# Swapping residues in a nanobody against SarZ

The target is the HTH-type transcriptional regulator SarZ from Bacilli.

Target sequence: MTLANQLCFSVYHASRLFIKFYQQALQPFALTYPQYLVLLALWEEDRQPLHALGEQLDFGSNTLTPLLKRMENKGWLTRQLGSSDHRQLIIQLTEKGRASKTAIFQAIRLCVTQQNIDPERYQSTLKQNHELIATLEKMLD

Starting nanobody, numbered sequentially along the chain: QVQLQESGGGLVQAGGSLRLSCAASGSTINKYIMTWYRQAPGKQREWVATMPVNGGKVYASSVEGRFTLSRDNAKNTVYLQMNSLKPEDTAVYYCNLDSMFSNYWGQGTQVTVSS

Backbone model:
Amino acid sequence: MTLANQLCFSVYHASRLFIKFYQQALQPFALTYPQYLVLLALWEEDRQPLHALGEQLDFGSNTLTPLLKRMENKGWLTRQLGSSDHRQLIIQLTEKGRASKTAIFQAIRLCVTQQNIDPERYQSTLKQNHELIATLEKMLD
Amino acid sequence: QVQLQESGGGLVQAGGSLRLSCAASGSTINKYIMTWYRQAPGKQREWVATMPVNGGKVYASSVEGRFTLSRDNAKNTVYLQMNSLKPEDTAVYYCNLDSMFSNYWGQGTQVTVSS
């Protein structure tokens, strides 16, 4: 079985290409792909505990904590201790983070349009990938 | 080493206009994300507007429709055109140039809007 015929390599290679593609679209904002994923999660549901954000994105704390610190220093979000004895950081978008959503999506959309990606094929592939993820998650139980 | 010089501040009556300039030396301004912040006495620094490297423009809700970002690459300068000024716009305005690897601040220029 060749490398090109292995499903695991196909997914791995596609992942690396997505990261490269998104980093080109995100470069005007000085955002990395993992930072974009954080924004995407917070645009969907703001004011999340750090652990919930880590679970949603499948990021370990060793990766997420320094990533969030850099995003805070650049004015995208804040990290605030929760009230009382929780000792839990709450992650919240700044106004810059909220207001930038449309501009960031437009930059990504322009990159997609320039590459002539078919929207219907995009949705079909997304559905197939969700089914694969669900299967793999069950196998890892 | 990038150095930033803000200018164009001053005293203006409500409803008036000012154009702030942020001139850069030591590197070309089009490599950086350009952001204006402002800080009134006793208040935290407030985000005003951002120009990403691709030339897009994002504004805080308090200034949208009244303030306009622009860039002149030949003069290595970014501008903030401030129209329909209100007393609430009174602050020291700072420009910030940012990238993946560096972050530069100007010294600020005072804008005072009288009623």

Every structure and outcome here is a computer's prediction, not a laboratory measurement.

Mutant 1. N54M, V58Q, M100S and N103Y: predicted to be a far worse binder. In the starting design, our reference, binder N54 rests on target P28, V58 on target A99 and S100, and M100 on target A30, while N103 grazes target K74. The mutant cannot be placed reliably on SarZ, and no single swap can be blamed.

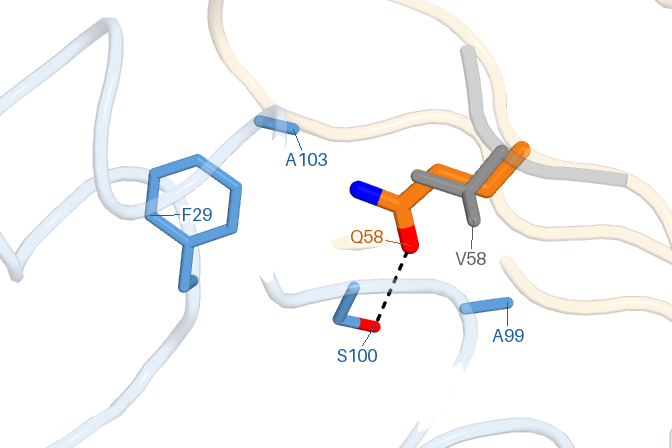
V58Q near target F29, A99, S100 and A103, with the old side chain gray, the new one orange and target residues blue. The close-ups each come from a single predicted structure, whose polar contacts are dashed; the text goes by what most predictions agree on, which may be fewer bonds.

Mutant 2. If P52A is made, the nanobody is expected to bind worse. Alanine in this CDR2 position still meets target P28 and F29, as proline does, so the contacts do not explain the drop. Proline's ring may add a little packing or loop stiffness. The reference stays.

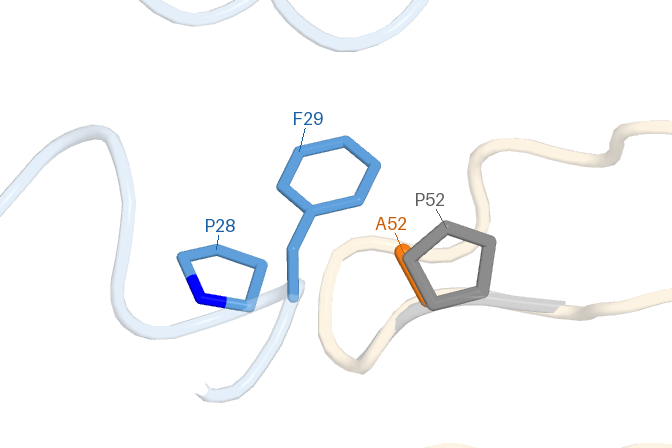
P52A beside target P28 and F29.

Mutant 3. With P52S, Y59W, S99V and M100T, the modelled interface is far worse than the reference's. The swaps alter packing on target P28, F29 and A30, a faint contact with target A99, and binder S99, which makes a backbone hydrogen bond to target K74. No dependable complex emerges to show which change matters.

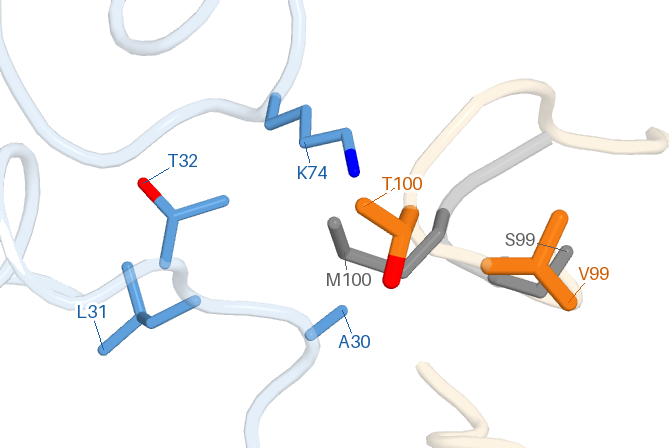
M100T and S99V near target A30, L31, T32 and K74.

Mutant 4. After T50E, the predicted affinity is far lower. Binder T50 only brushes target K96. Glutamate might seem a natural partner for that lysine, yet the nanobody loses its well-defined placement. Perhaps a longer, charged side chain cannot fit here without shedding water at too high a cost.

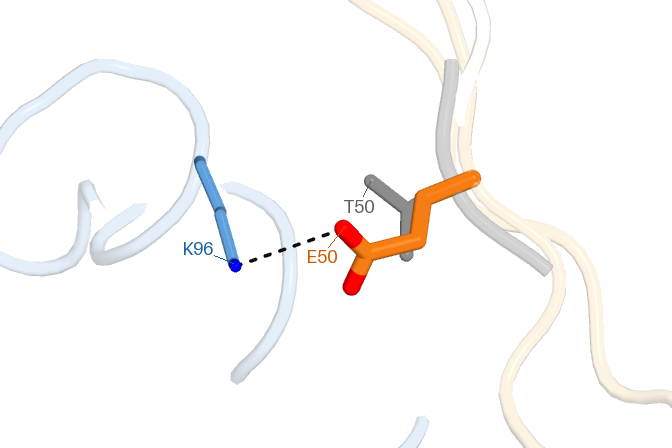
T50E beside target K96.

Mutant 5. I33V, T50V, N54Y and S102L: probably a far worse binder, by prediction. In the reference, I33 of CDR1 covers target P28, F29 and A30, and N54 joins it on P28. Binder T50 and S102 lightly touch target K96 and K74, respectively. With all four changed, the binding geometry is uncertain and the cause unresolved.

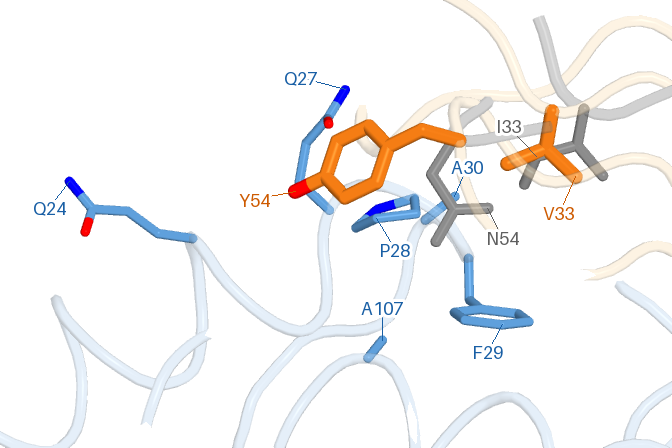
I33V and N54Y near target Q27, P28, F29 and A30.

Mutant 6. If V53L, N54L, D98Q and M100A are made, binding is predicted to be far weaker. In the reference, D98 forms a salt bridge with target K74, V53 and N54 lie against target P28, and M100 against target A30. The mutant has no trustworthy docking. Neutral glutamine cannot keep the charge pair, a plausible cause that these combined swaps do not isolate.

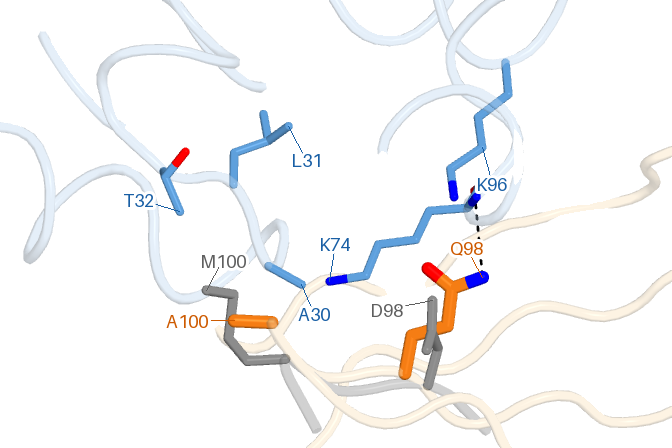
M100A and D98Q near target A30, K74 and K96.

Mutant 7. The computed interface for S99H is far worse than that of the reference. Binder S99 makes a backbone hydrogen bond to target K74, which histidine could in principle retain, but no clear binding mode remains. The bulky ring may disturb the shape of CDR3.

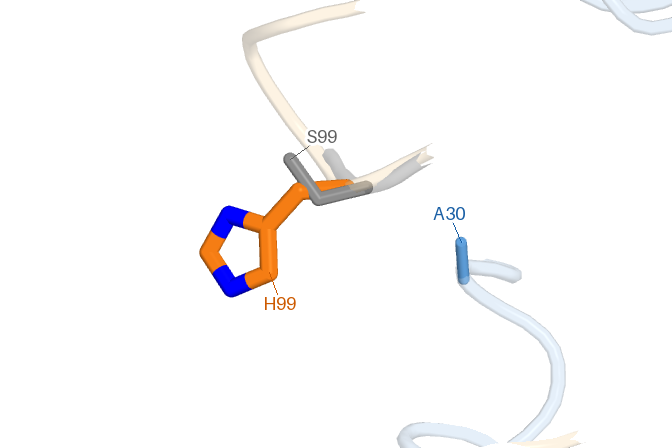
S99H near target A30.

Mutant 8. After D98G and S99T, the expected affinity is far lower. Both original residues engage target K74, whereas the mutant finds no settled position. Glycine removes the salt-bridging group and loosens the backbone, while threonine adds a branch close to it. Either could unsettle the loop.

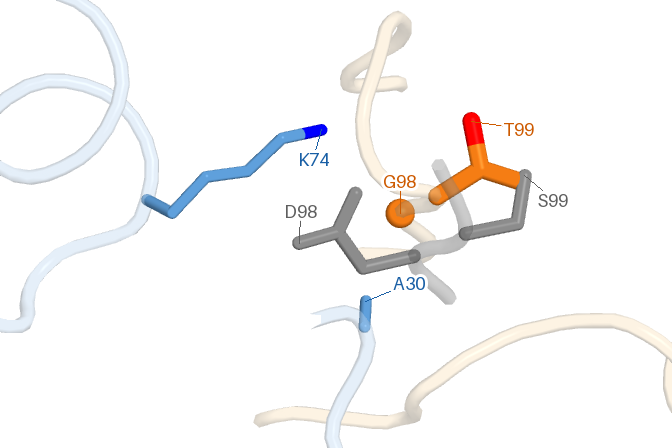
S99T and D98G near target A30 and K74.

Mutant 9. S99D and F101D: predicted to be a better binder. Binder D99 keeps the backbone hydrogen bond to target K74, and position 101 has no lasting contact before or after. The contacts at these positions do not explain the gain, though extra negative charge may suit a site bearing K74 and K96. Both swaps enter the reference.

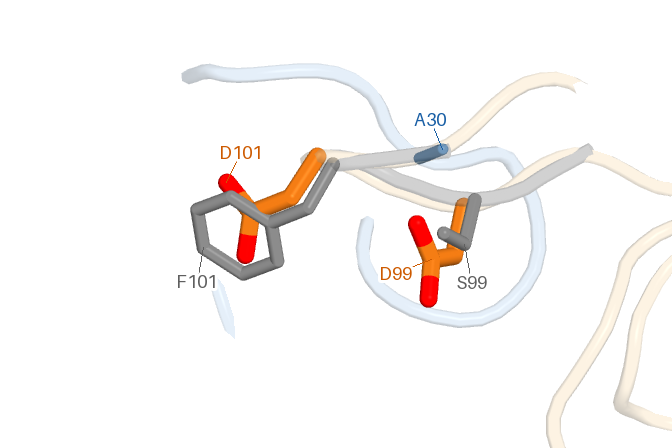
S99D and F101D near target A30.

Mutant 10. If P52A, D98S, D99T and M100T are made, the nanobody is expected to bind far worse. The reference's M100 now lies against target A30 and L31, and its D98 and D99 engage target K74. The mutant cannot be docked with confidence. Losing two acids, including the salt bridge, is a reasonable suspect, and P52A may contribute.

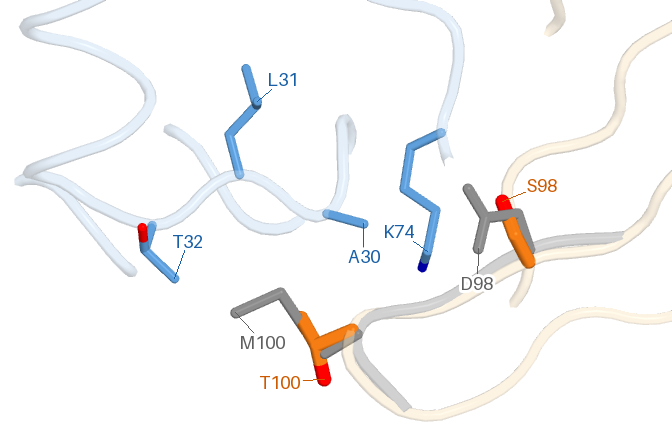
M100T and D98S shown with target A30, L31, T32 and K74.

Mutant 11. For P52L and Y59V, the modelled interface falls far below the reference's. Binder P52 sits on target P28 and F29, while Y59 just reaches target A99. The mutant's placement is too doubtful to read. Leucine may crowd the proline's niche, or losing tyrosine may weaken the support for CDR2.

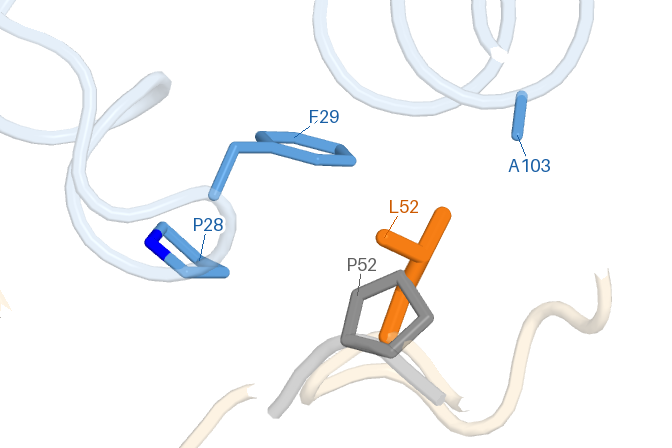
P52L near target P28, F29 and A103.

Mutant 12. After G56A, the predicted affinity is higher. Glycine has no steady partner, whereas alanine just touches target A103; meanwhile binder P52 loses its packing on target P28. So light a new contact may not be the whole explanation, and alanine could also steady CDR2 by restricting its backbone. G56A joins the reference.

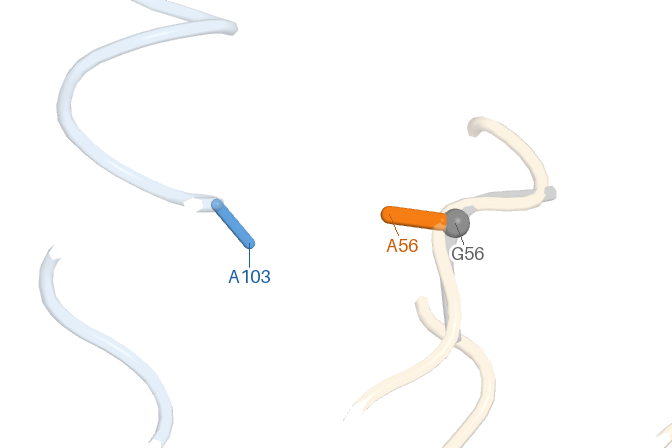
G56A beside target A103.

Mutant 13. A56V, V58I, D98S and M100T: a far worse binder in the prediction. The nanobody shifts on SarZ. Its V56 still grazes target A103, I58 extends from target A99 to S100 and A103, and P52 regains target P28. Binder T100 trades packing on target A30 for a backbone hydrogen bond to target K74, but S98 loses hold of that lysine. The missing salt bridge may outweigh the added contacts.

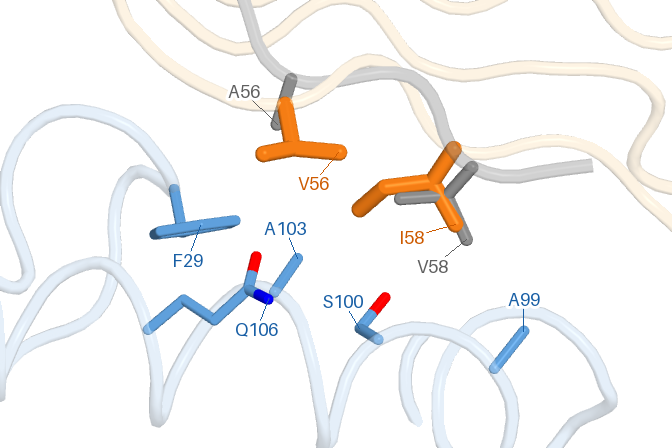
V58I and A56V near target A99, S100, A103 and Q106.

Mutant 14. If I33V, V53S, M100T and N103Q are made, the nanobody is predicted to bind better. Binder V33 keeps target F29 and A30. S53 keeps both the packing and the hydrogen bond with target P28; that bond joins two backbones, so it need not depend on valine. Binder P52 also recovers its contact with P28.

In CDR3, T100 gives up target A30 for a backbone hydrogen bond to target K74. Binder Q103, one carbon longer than the asparagine that skimmed K74, lies against that lysine and hydrogen-bonds to the backbone of target N73. A fuller grip here, with binder D98 intact, may explain the gain, although no swap is isolated. All four pass into the reference.

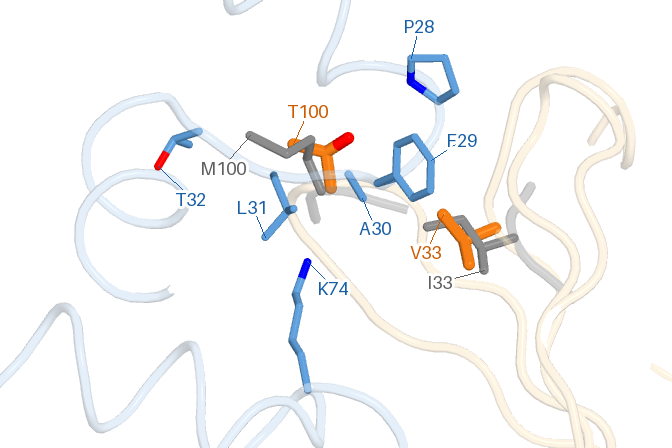
I33V and M100T near target P28, F29, A30 and K74.

Mutant 15. The computed interface for V58L and D98M is far worse than the reference's. Binder V58 rests on target A99 and D98 pairs with target K74, but the mutant yields no convincing complex. Methionine could lie along a lysine's carbon chain yet cannot match its charge. This again suggests that the salt bridge matters, without clearing V58L.

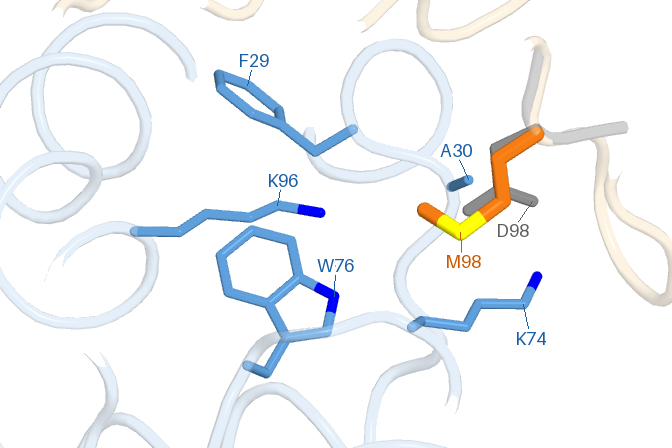
D98M shown with target F29, A30, K74, W76 and K96.

Mutant 16. After N54G and V58F, the expected affinity is lower. Binder F58 spreads beyond target A99 to S100 and A103, while G54 keeps only a trace of asparagine's contact with target P28. The cost could come from that lost packing, a floppier CDR2 or an awkward aromatic ring. The reference stays.

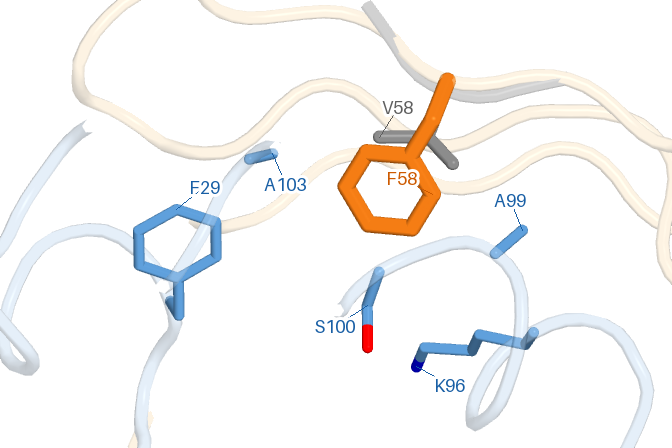
V58F near target F29, K96, A99, S100 and A103.

Mutant 17. P52A and V58I: probably a neutral change in predicted binding. Binder A52 holds target P28 and F29, and I58 adds target S100 and A103 to its contact with A99. Since P52A alone is unfavorable in mutant 2, isoleucine may be compensating, or this reference may simply tolerate alanine better. Neither swap is kept.

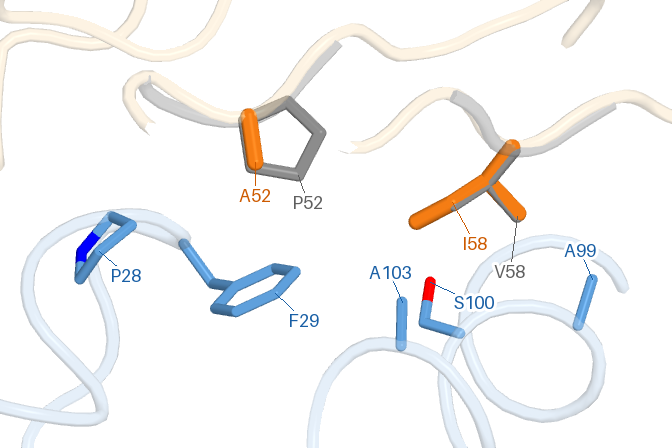
V58I and P52A near target P28, F29, A99, S100 and A103.

The best design is mutant 14, which carries I33V, V53S, G56A, S99D, M100T, F101D and N103Q. It is predicted to bind far better than the start, with a confidently modelled interface.

Final sequence: QVQLQESGGGLVQAGGSLRLSCAASGSTINKYVMTWYRQAPGKQREWVATMPSNGAKVYASSVEGRFTLSRDNAKNTVYLQMNSLKPEDTAVYYCNLDDTDSQYWGQGTQVTVSS

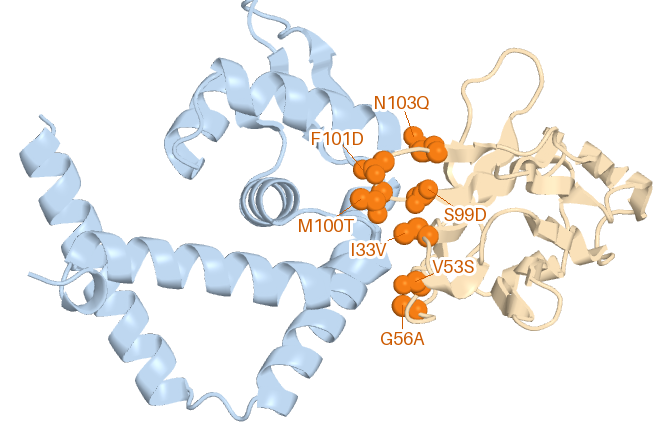
The final complex, with SarZ pale blue, the nanobody pale orange and side chains that differ from the start as orange spheres.

The predictions favor a polar grip on target K74. Binder D98 supplies the salt bridge, T100 a backbone hydrogen bond, and Q103 packing plus a bond to neighboring target N73. Every mutant replacing D98 fares far worse, though each also carries other swaps. Aspartates at binder positions 99 and 101 are favored as a pair.

Against target P28, F29 and A30, they favor compact binder side chains: nonpolar V33 and P52, with small polar S53 and N54. Framework W47 lays its aromatic ring on target E95, K96 and A99, and binder S61 hydrogen-bonds to E95; neither is varied here. A modest aliphatic residue at binder position 58 covers target A99, and alanine is preferred to glycine at binder position 56.

The predictions argue against glutamate at binder position 50, histidine at 99 and losing the acid at 98. They show no net gain from any mutant that replaces P52 or enlarges V58, even when more of the target is touched.